Engineer: The target is a cytochrome c domain-containing protein from Acidobacteriaceae.

Target sequence: MDEVKHRNRKTIVLHPMYALLAASILLPGCRSSPPLTPRQALGQHLYNVRCEHCHGENDLALKPAPPDIRGVLVRAKLPDGEPATDLEVRRIVLSGKGKMPSFAGRFTEPQMQALLAYLHSDTD

Starting minibinder: MIREILRRIHRKPGGMEAMLDIFDLLDETDDEELKLEFLRRMENAPDEEALWRVIREFRREISQ

Predicted complex (target, then binder):
Amino acid sequence: MDEVKHRNRKTIVLHPMYALLAASILLPGCRSSPPLTPRQALGQHLYNVRCEHCHGENDLALKPAPPDIRGVLVRAKLPDGEPATDLEVRRIVLSGKGKMPSFAGRFTEPQMQALLAYLHSDTD
Amino acid sequence: MIREILRRIHRKPGGMEAMLDIFDLLDETDDEELKLEFLRRMENAPDEEALWRVIREFRREISQ
Repeated sequence: MDEVKHRNRKTIVLHPMYALLAASILLPGCRSSPPLTPRQALGQHLYNVRCEHCHGENDLALKPAPPDIRGVLVRAKLPDGEPATDLEVRRIVLSGKGKMPSFAGRFTEPQMQALLAYLHSDTD
Repeated sequence: MIREILRRIHRKPGGMEAMLDIFDLLDETDDEELKLEFLRRMENAPDEEALWRVIREFRREISQ
């Protein structure tokens, strides 16, 4: 993959085609399965950078440990008992809750939608 | 690296905001070598004032 020579251009849109031109691509074993859509993949990245430190690794050693919320929007209720809806998750992220700080102003709308899309996926 | 930085700062005044600022900056660039350089400098900062300076420098570097 790997072949990214555009290192000093952060604006490079690196959506190499899904190998739609795969007829000419001979990448062995490529594409064996991205289970996430592009939007979900952006959401996973945001989750790993901004959420997982607490909601996965519990890097701050909080008590109680924040629950792992990957795939939470597949369920009927959030861990705290509230409905598992986009609106409720957005509200918590933007307002904060308990020891979770407010992230107001820190997500563009596309980023928020990507995060929500990821939370609807049931990936690992 | 990042775990140690976060544990060091989160209980201090302004530490949660600094944590969120670090997350924002890590997401605003794809330059992994730059990210690692600044994370090392944050981890090695001797005090909070030095840490705030490293964060400001990181922001300035990304904005350039």

Analyst: All structures and binding effects here are computed predictions, not measurements.

Engineer: Following Glu37Arg, in the binder's third helix, how does binding compare with the starting design, our reference?

Analyst: It is predicted to be comparable. Neither side chain steadily touches the target, which probably explains why reversing the charge matters little. The reference stays.

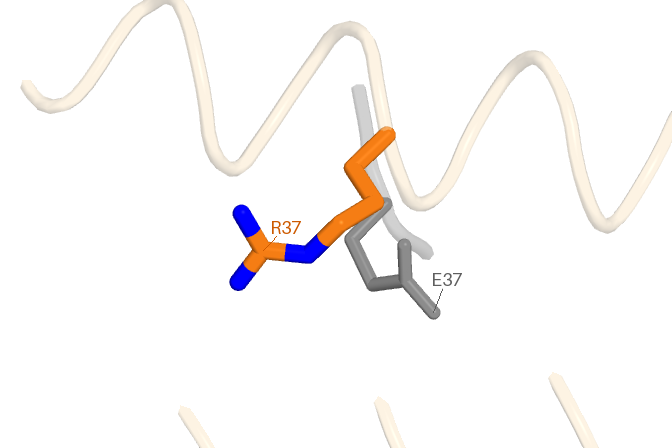
Glu37Arg, with no target residue near enough to draw; close-ups show old side chains in gray, new ones in orange and target residues in blue. Each close-up shows one of several predicted models, with close polar atoms joined by dashes; some don't hold up in repeat predictions, and the text doesn't count them.

Engineer: Is Leu6Trp, in the first helix, expected to make a weaker binder?

Analyst: Not weaker, just equivalent in the prediction. Leu6 rests against the target's His53, whereas the larger tryptophan meets its Leu60 and Leu62 as the binder shifts. Binder Arg3 loses its salt bridges to target Glu57 and Asp59, perhaps offsetting the new hydrophobic contact. The change is dropped.

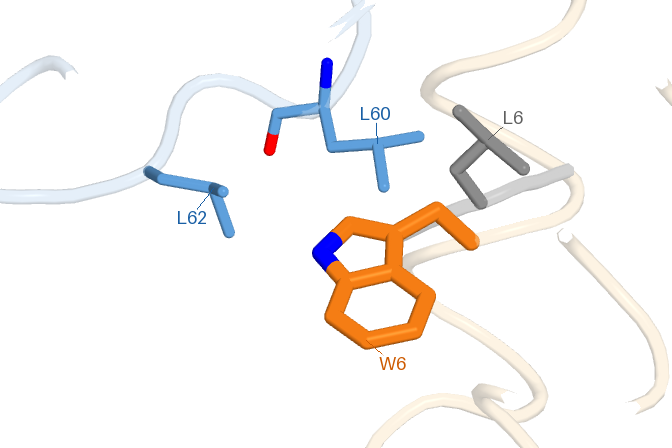
Leu6Trp beside target Leu60 and Leu62, with the old binder laid onto the new pose.

Engineer: If the reference acquires Arg7Asn/Met19Leu/Ile62Pro, which way would binding move?

Analyst: Downward, the predictions suggest. Arg7 had hydrogen-bonded to the backbone of target Asp59, and Met19 lay against target Leu60, but the variant has no reliable placement. Proline could disrupt the binder's fourth helix, though no single change can be blamed.

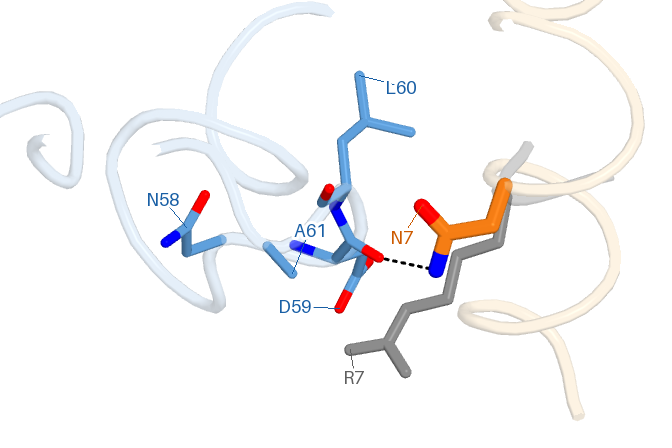
Arg7Asn near target Asn58, Asp59, Leu60 and Ala61.

Engineer: Is Arg7His worth synthesizing, if I am going by predicted affinity?

Analyst: No, it is predicted to bind worse. Histidine keeps the backbone hydrogen bond to target Asp59 but leans on Leu60 instead of Asp59. That small difference does not clearly explain the decline.

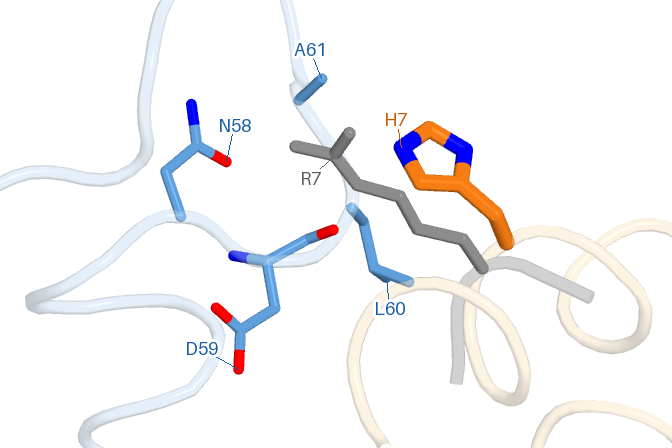
Arg7His near target Asn58, Asp59, Leu60 and Ala61.

Engineer: Would Met19Leu/Leu20Phe/Phe23Tyr, in the second helix, be preferred over the reference?

Analyst: No, neither is predicted to bind better. Leu19 still meets target Leu60, and Phe20 covers the same Pro101, Phe103 and Arg106 as the leucine did. Tyr23 keeps target His53, gives up Arg50 and hydrogen-bonds to Asp59, while binder Asp27 loses its salt bridge to Arg50. Gains and losses may balance.

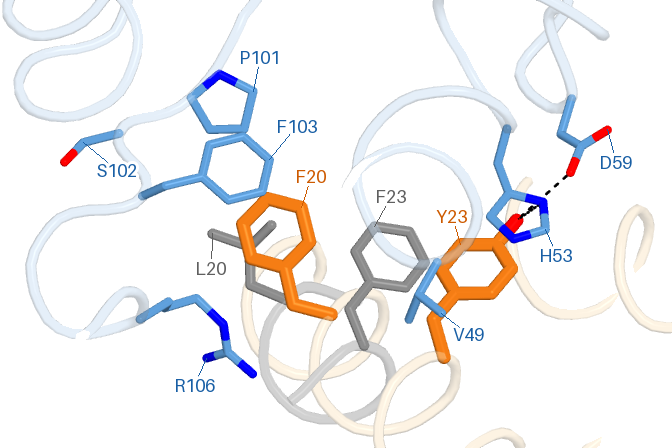
Leu20Phe and Phe23Tyr among target His53, Asp59, Pro101, Phe103 and Arg106.

Engineer: How does the binder compare following Asp27Glu, further along that helix?

Analyst: Modelled binding is about the same. Asp27 hydrogen-bonds to target His45 and pairs with Arg50, while the longer glutamate rests against Leu46 instead. Those polar contacts seem replaceable, but the reference keeps aspartate.

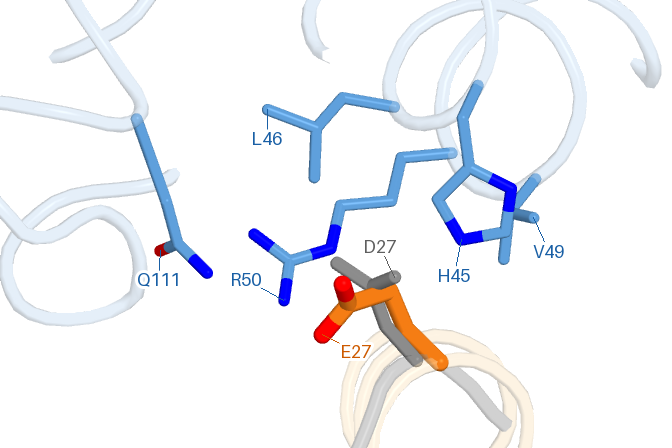
Asp27Glu near target His45, Leu46, Val49 and Arg50.

Engineer: Does Leu6Trp/Arg7Glu/Glu37Arg weaken the computed binding?

Analyst: No, it is predicted to be equivalent. The binder shifts, and Trp6 again leaves target His53 for Leu60 and Leu62. Glu7 gives up arginine's hold on target Asp59 and, like Arg37, finds no steady partner. Binder Ile2 and Arg3 now reach Leu60, possibly compensating. Nothing is carried forward.

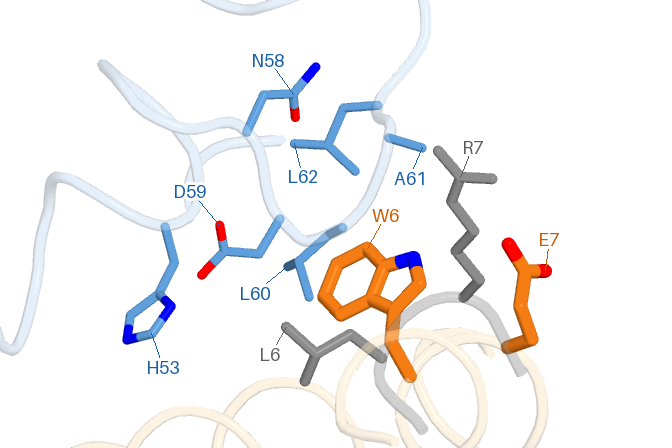
Leu6Trp and Arg7Glu near target His53, Asp59, Leu60 and Leu62.

Engineer: Where would Met19Ile/Phe23Thr/Asp24Phe take binding?

Analyst: Downward, in the prediction, with no dependable docked arrangement. The changes remove the ring that lay against target Arg50 and His53, and the carboxylate that paired with Arg50 and Arg106. They also put a beta-branched residue where Met19 met target Leu60. Any of these could contribute.

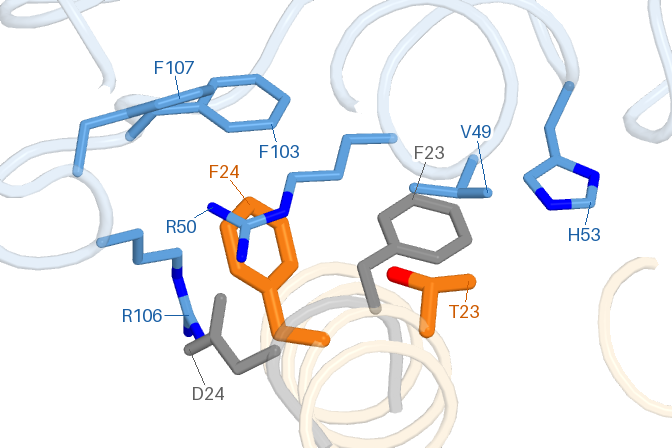
Phe23Thr and Asp24Phe near target Arg50, His53, Phe103 and Arg106.

Engineer: Is Arg3Leu/Met19Tyr/Leu20Val worth making?

Analyst: No, it is expected to bind far worse, and its position on the target is uncertain. Leucine cannot replace Arg3's salt bridges to target Glu57 and Asp59. Tyrosine may crowd target Leu60, and valine may fall short of Pro101 and Phe103, but these effects cannot be separated.

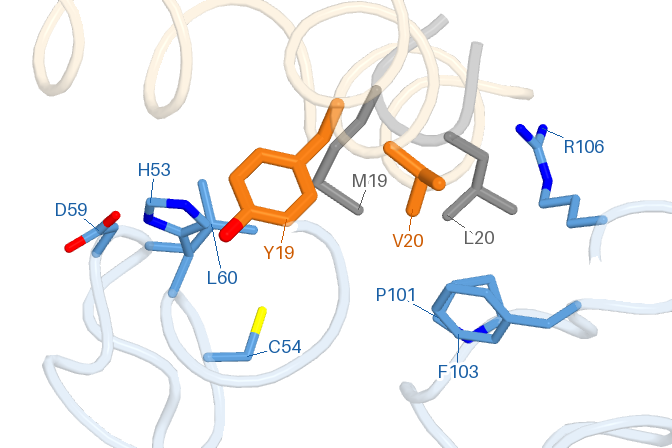
Met19Tyr and Leu20Val near target His53, Leu60, Pro101, Phe103 and Arg106.

Engineer: Would Asp24Gln/Asp27Tyr/Thr29Lys be preferred for engaging the target?

Analyst: No, the reference is predicted to bind far better, and the variant has no convincing pose. Both aspartates paired with target Arg50, and Asp24 also with Arg106, while Thr29, in a binder loop, had no steady contact. Removing acids and adding lysine plausibly suits this positive patch poorly.

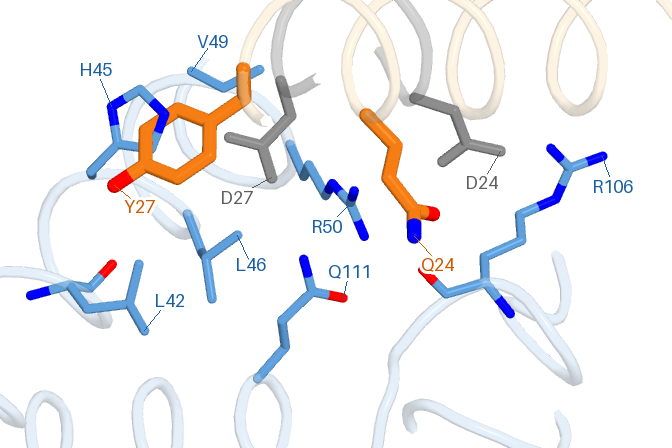
Asp24Gln and Asp27Tyr, laid onto the earlier design's pose, near target His45, Arg50 and Arg106.

Engineer: Following Arg7Glu/His10Tyr/Glu17Asn, how does the binder compare?

Analyst: It is predicted to bind better and becomes the reference. In the first helix, His10 touched target Leu60, whereas Tyr10 spans Leu60 and Leu62, and Glu7 trades the Asp59 backbone bond for contact with Ala61. Asn17, in the second helix, only grazes target Pro101 and Arg106, much as glutamate grazed Arg106. Binder Phe23 also reaches Leu60, though Arg3 loses its salt bridges. Fuller coverage of the hydrophobic loop is a plausible reason, but no change is isolated.

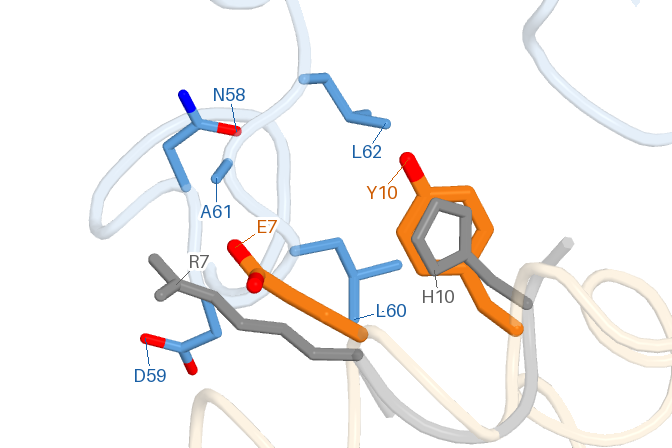
Arg7Glu and His10Tyr along target Asp59, Leu60, Ala61 and Leu62.

Engineer: Is Pro13Phe, at the end of the first helix, expected to make this a weaker binder?

Analyst: Stronger, in fact, by prediction, so it joins the reference. Neither residue steadily touches the target, although binder Arg3 regains its salt bridge to target Asp59. Replacing proline may help the helix settle, but the contacts do not establish that.

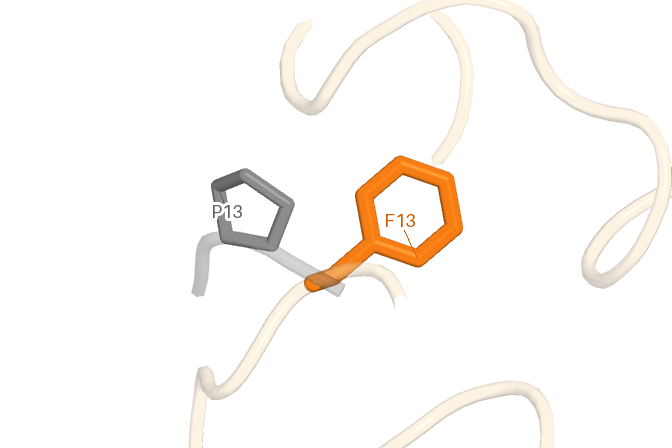
Pro13Phe, with the old binder laid onto the new pose and no target residue near enough to draw.

Engineer: If this reference acquires Leu6Trp, which way does binding move?

Analyst: Downward, as modelled, so leucine stays. Here Leu6 only brushes target Asp59 and Leu60, while tryptophan lies against His53 and Asp59. The added contact does not explain the loss.

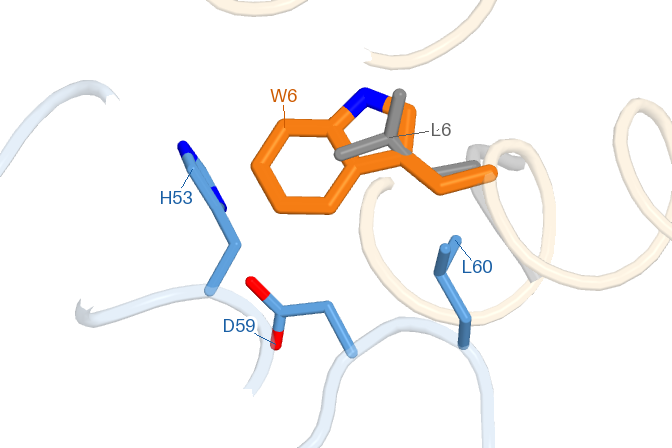
Leu6Trp beside target His53, Asp59 and Leu60.

Engineer: Is Phe23Asp worth synthesizing?

Analyst: No, it is predicted to bind far worse. The phenyl ring lay against target His53 and Leu60, whereas aspartate only hydrogen-bonds to His53. The binder shifts, its Arg3 and Glu7 losing the target loop while its Asp24 and Asp27 gain salt bridges. Those apparently cannot make up for replacing a central hydrophobic group with a charge.

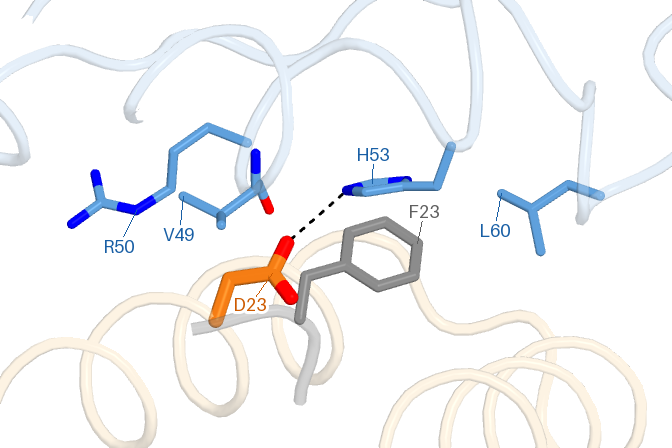
Phe23Asp among target Val49, Arg50, His53 and Leu60.

Engineer: Would Glu37Arg be preferred over the current reference?

Analyst: No, modelled binding is about equal. Position 37 again has no steady target contact with either side chain, and the reference stands.

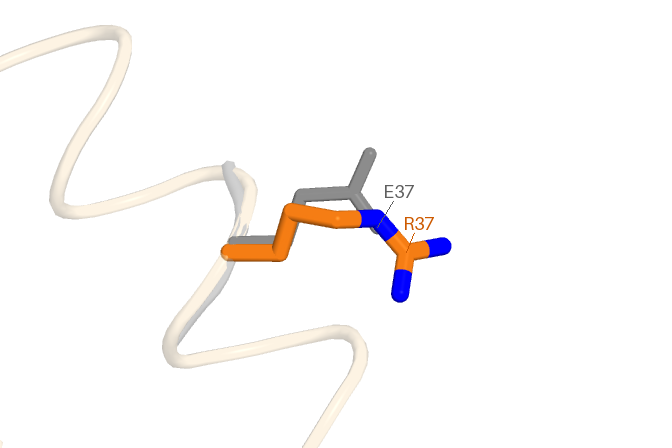
Glu37Arg, with no target residue near enough to draw.

Engineer: How does the binder compare following Phe23Leu?

Analyst: It is predicted to bind worse. Leucine keeps target His53 but loses Leu60, and binder Asp27 moves its hydrogen bond from target His45 to His53. Hydrophobicity alone seems insufficient here, and the ring's reach probably matters. Phenylalanine stays.

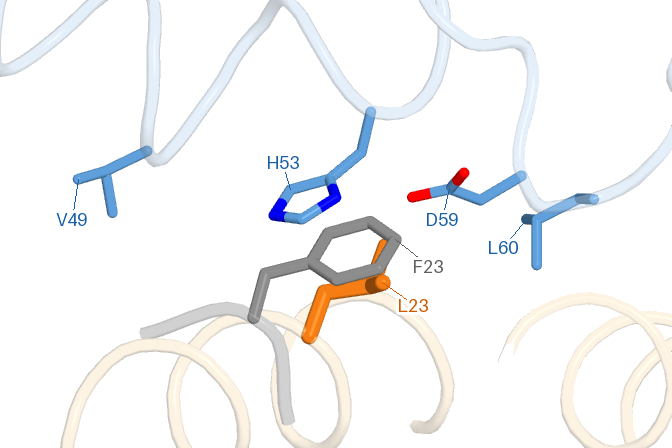
Phe23Leu among target Val49, His53, Asp59 and Leu60.

Engineer: Is Leu6Trp/Leu26Asp/Glu37Arg expected to make a weaker binder?

Analyst: No, a stronger one in the prediction, and it becomes the reference. Trp6 lies against target His53 and Asp59, where leucine merely skimmed Asp59 and Leu60. Position 26, in the second helix, and position 37 have no steady target contact before or after. On this same reference, Leu6Trp alone was unfavorable and Glu37Arg neutral, which points to Leu26Asp or the combination. Asp26 might complement the target's positive patch from a distance, but it is never tried alone.

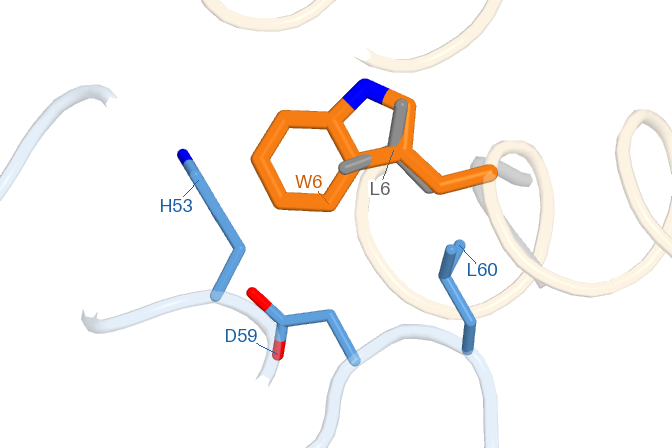
Leu6Trp beside target His53, Asp59 and Leu60.

Engineer: Which design is best overall?

Analyst: That one, carrying Leu6Trp/Arg7Glu/His10Tyr/Pro13Phe/Glu17Asn/Leu26Asp/Glu37Arg. It is predicted to bind far better than the start, with a confidently modelled interface.

Final sequence: MIREIWERIYRKFGGMNAMLDIFDLDDETDDEELKLRFLRRMENAPDEEALWRVIREFRREISQ

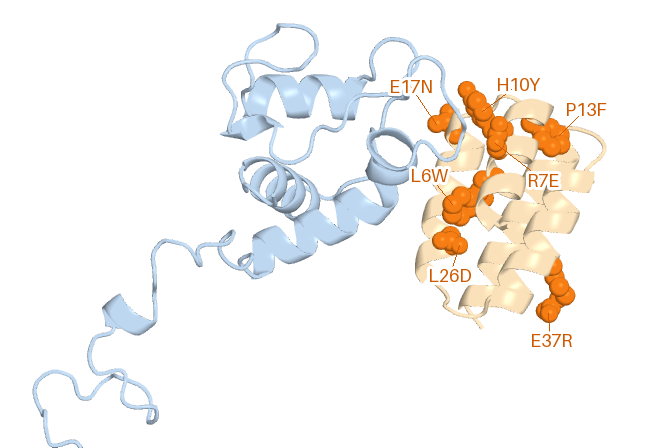
The final complex, with the target pale blue, the binder pale orange and side chains that differ from the start as orange spheres.

Engineer: What does this target want from a binder?

Analyst: The predictions favor hydrophobic coverage flanked by complementary charges. The clearest preference is for a ring at binder position 23, spanning target His53 and Leu60. Binder Tyr10, Met16 and Met19 also surround Leu60, with Tyr10 extending to Leu62 and Glu7 touching Ala61. Position 20 suits a sizeable hydrophobe, leucine or perhaps phenylalanine, against target Pro101, Phe103 and Arg106.

At the edges, the best design pairs its Arg3 with target Glu57 and Asp59, its Asp21 with Arg106 and its Asp24 with Arg50, while its Asp27 hydrogen-bonds to His45. Away from the interface, phenylalanine is favored over proline at binder position 13, and Trp6 looks favorable at the interface only alongside other changes.

The predictions argue against a smaller or charged residue at binder position 23, histidine at 7 and, less certainly because those changes came in groups, removing the acids that face the target's arginines.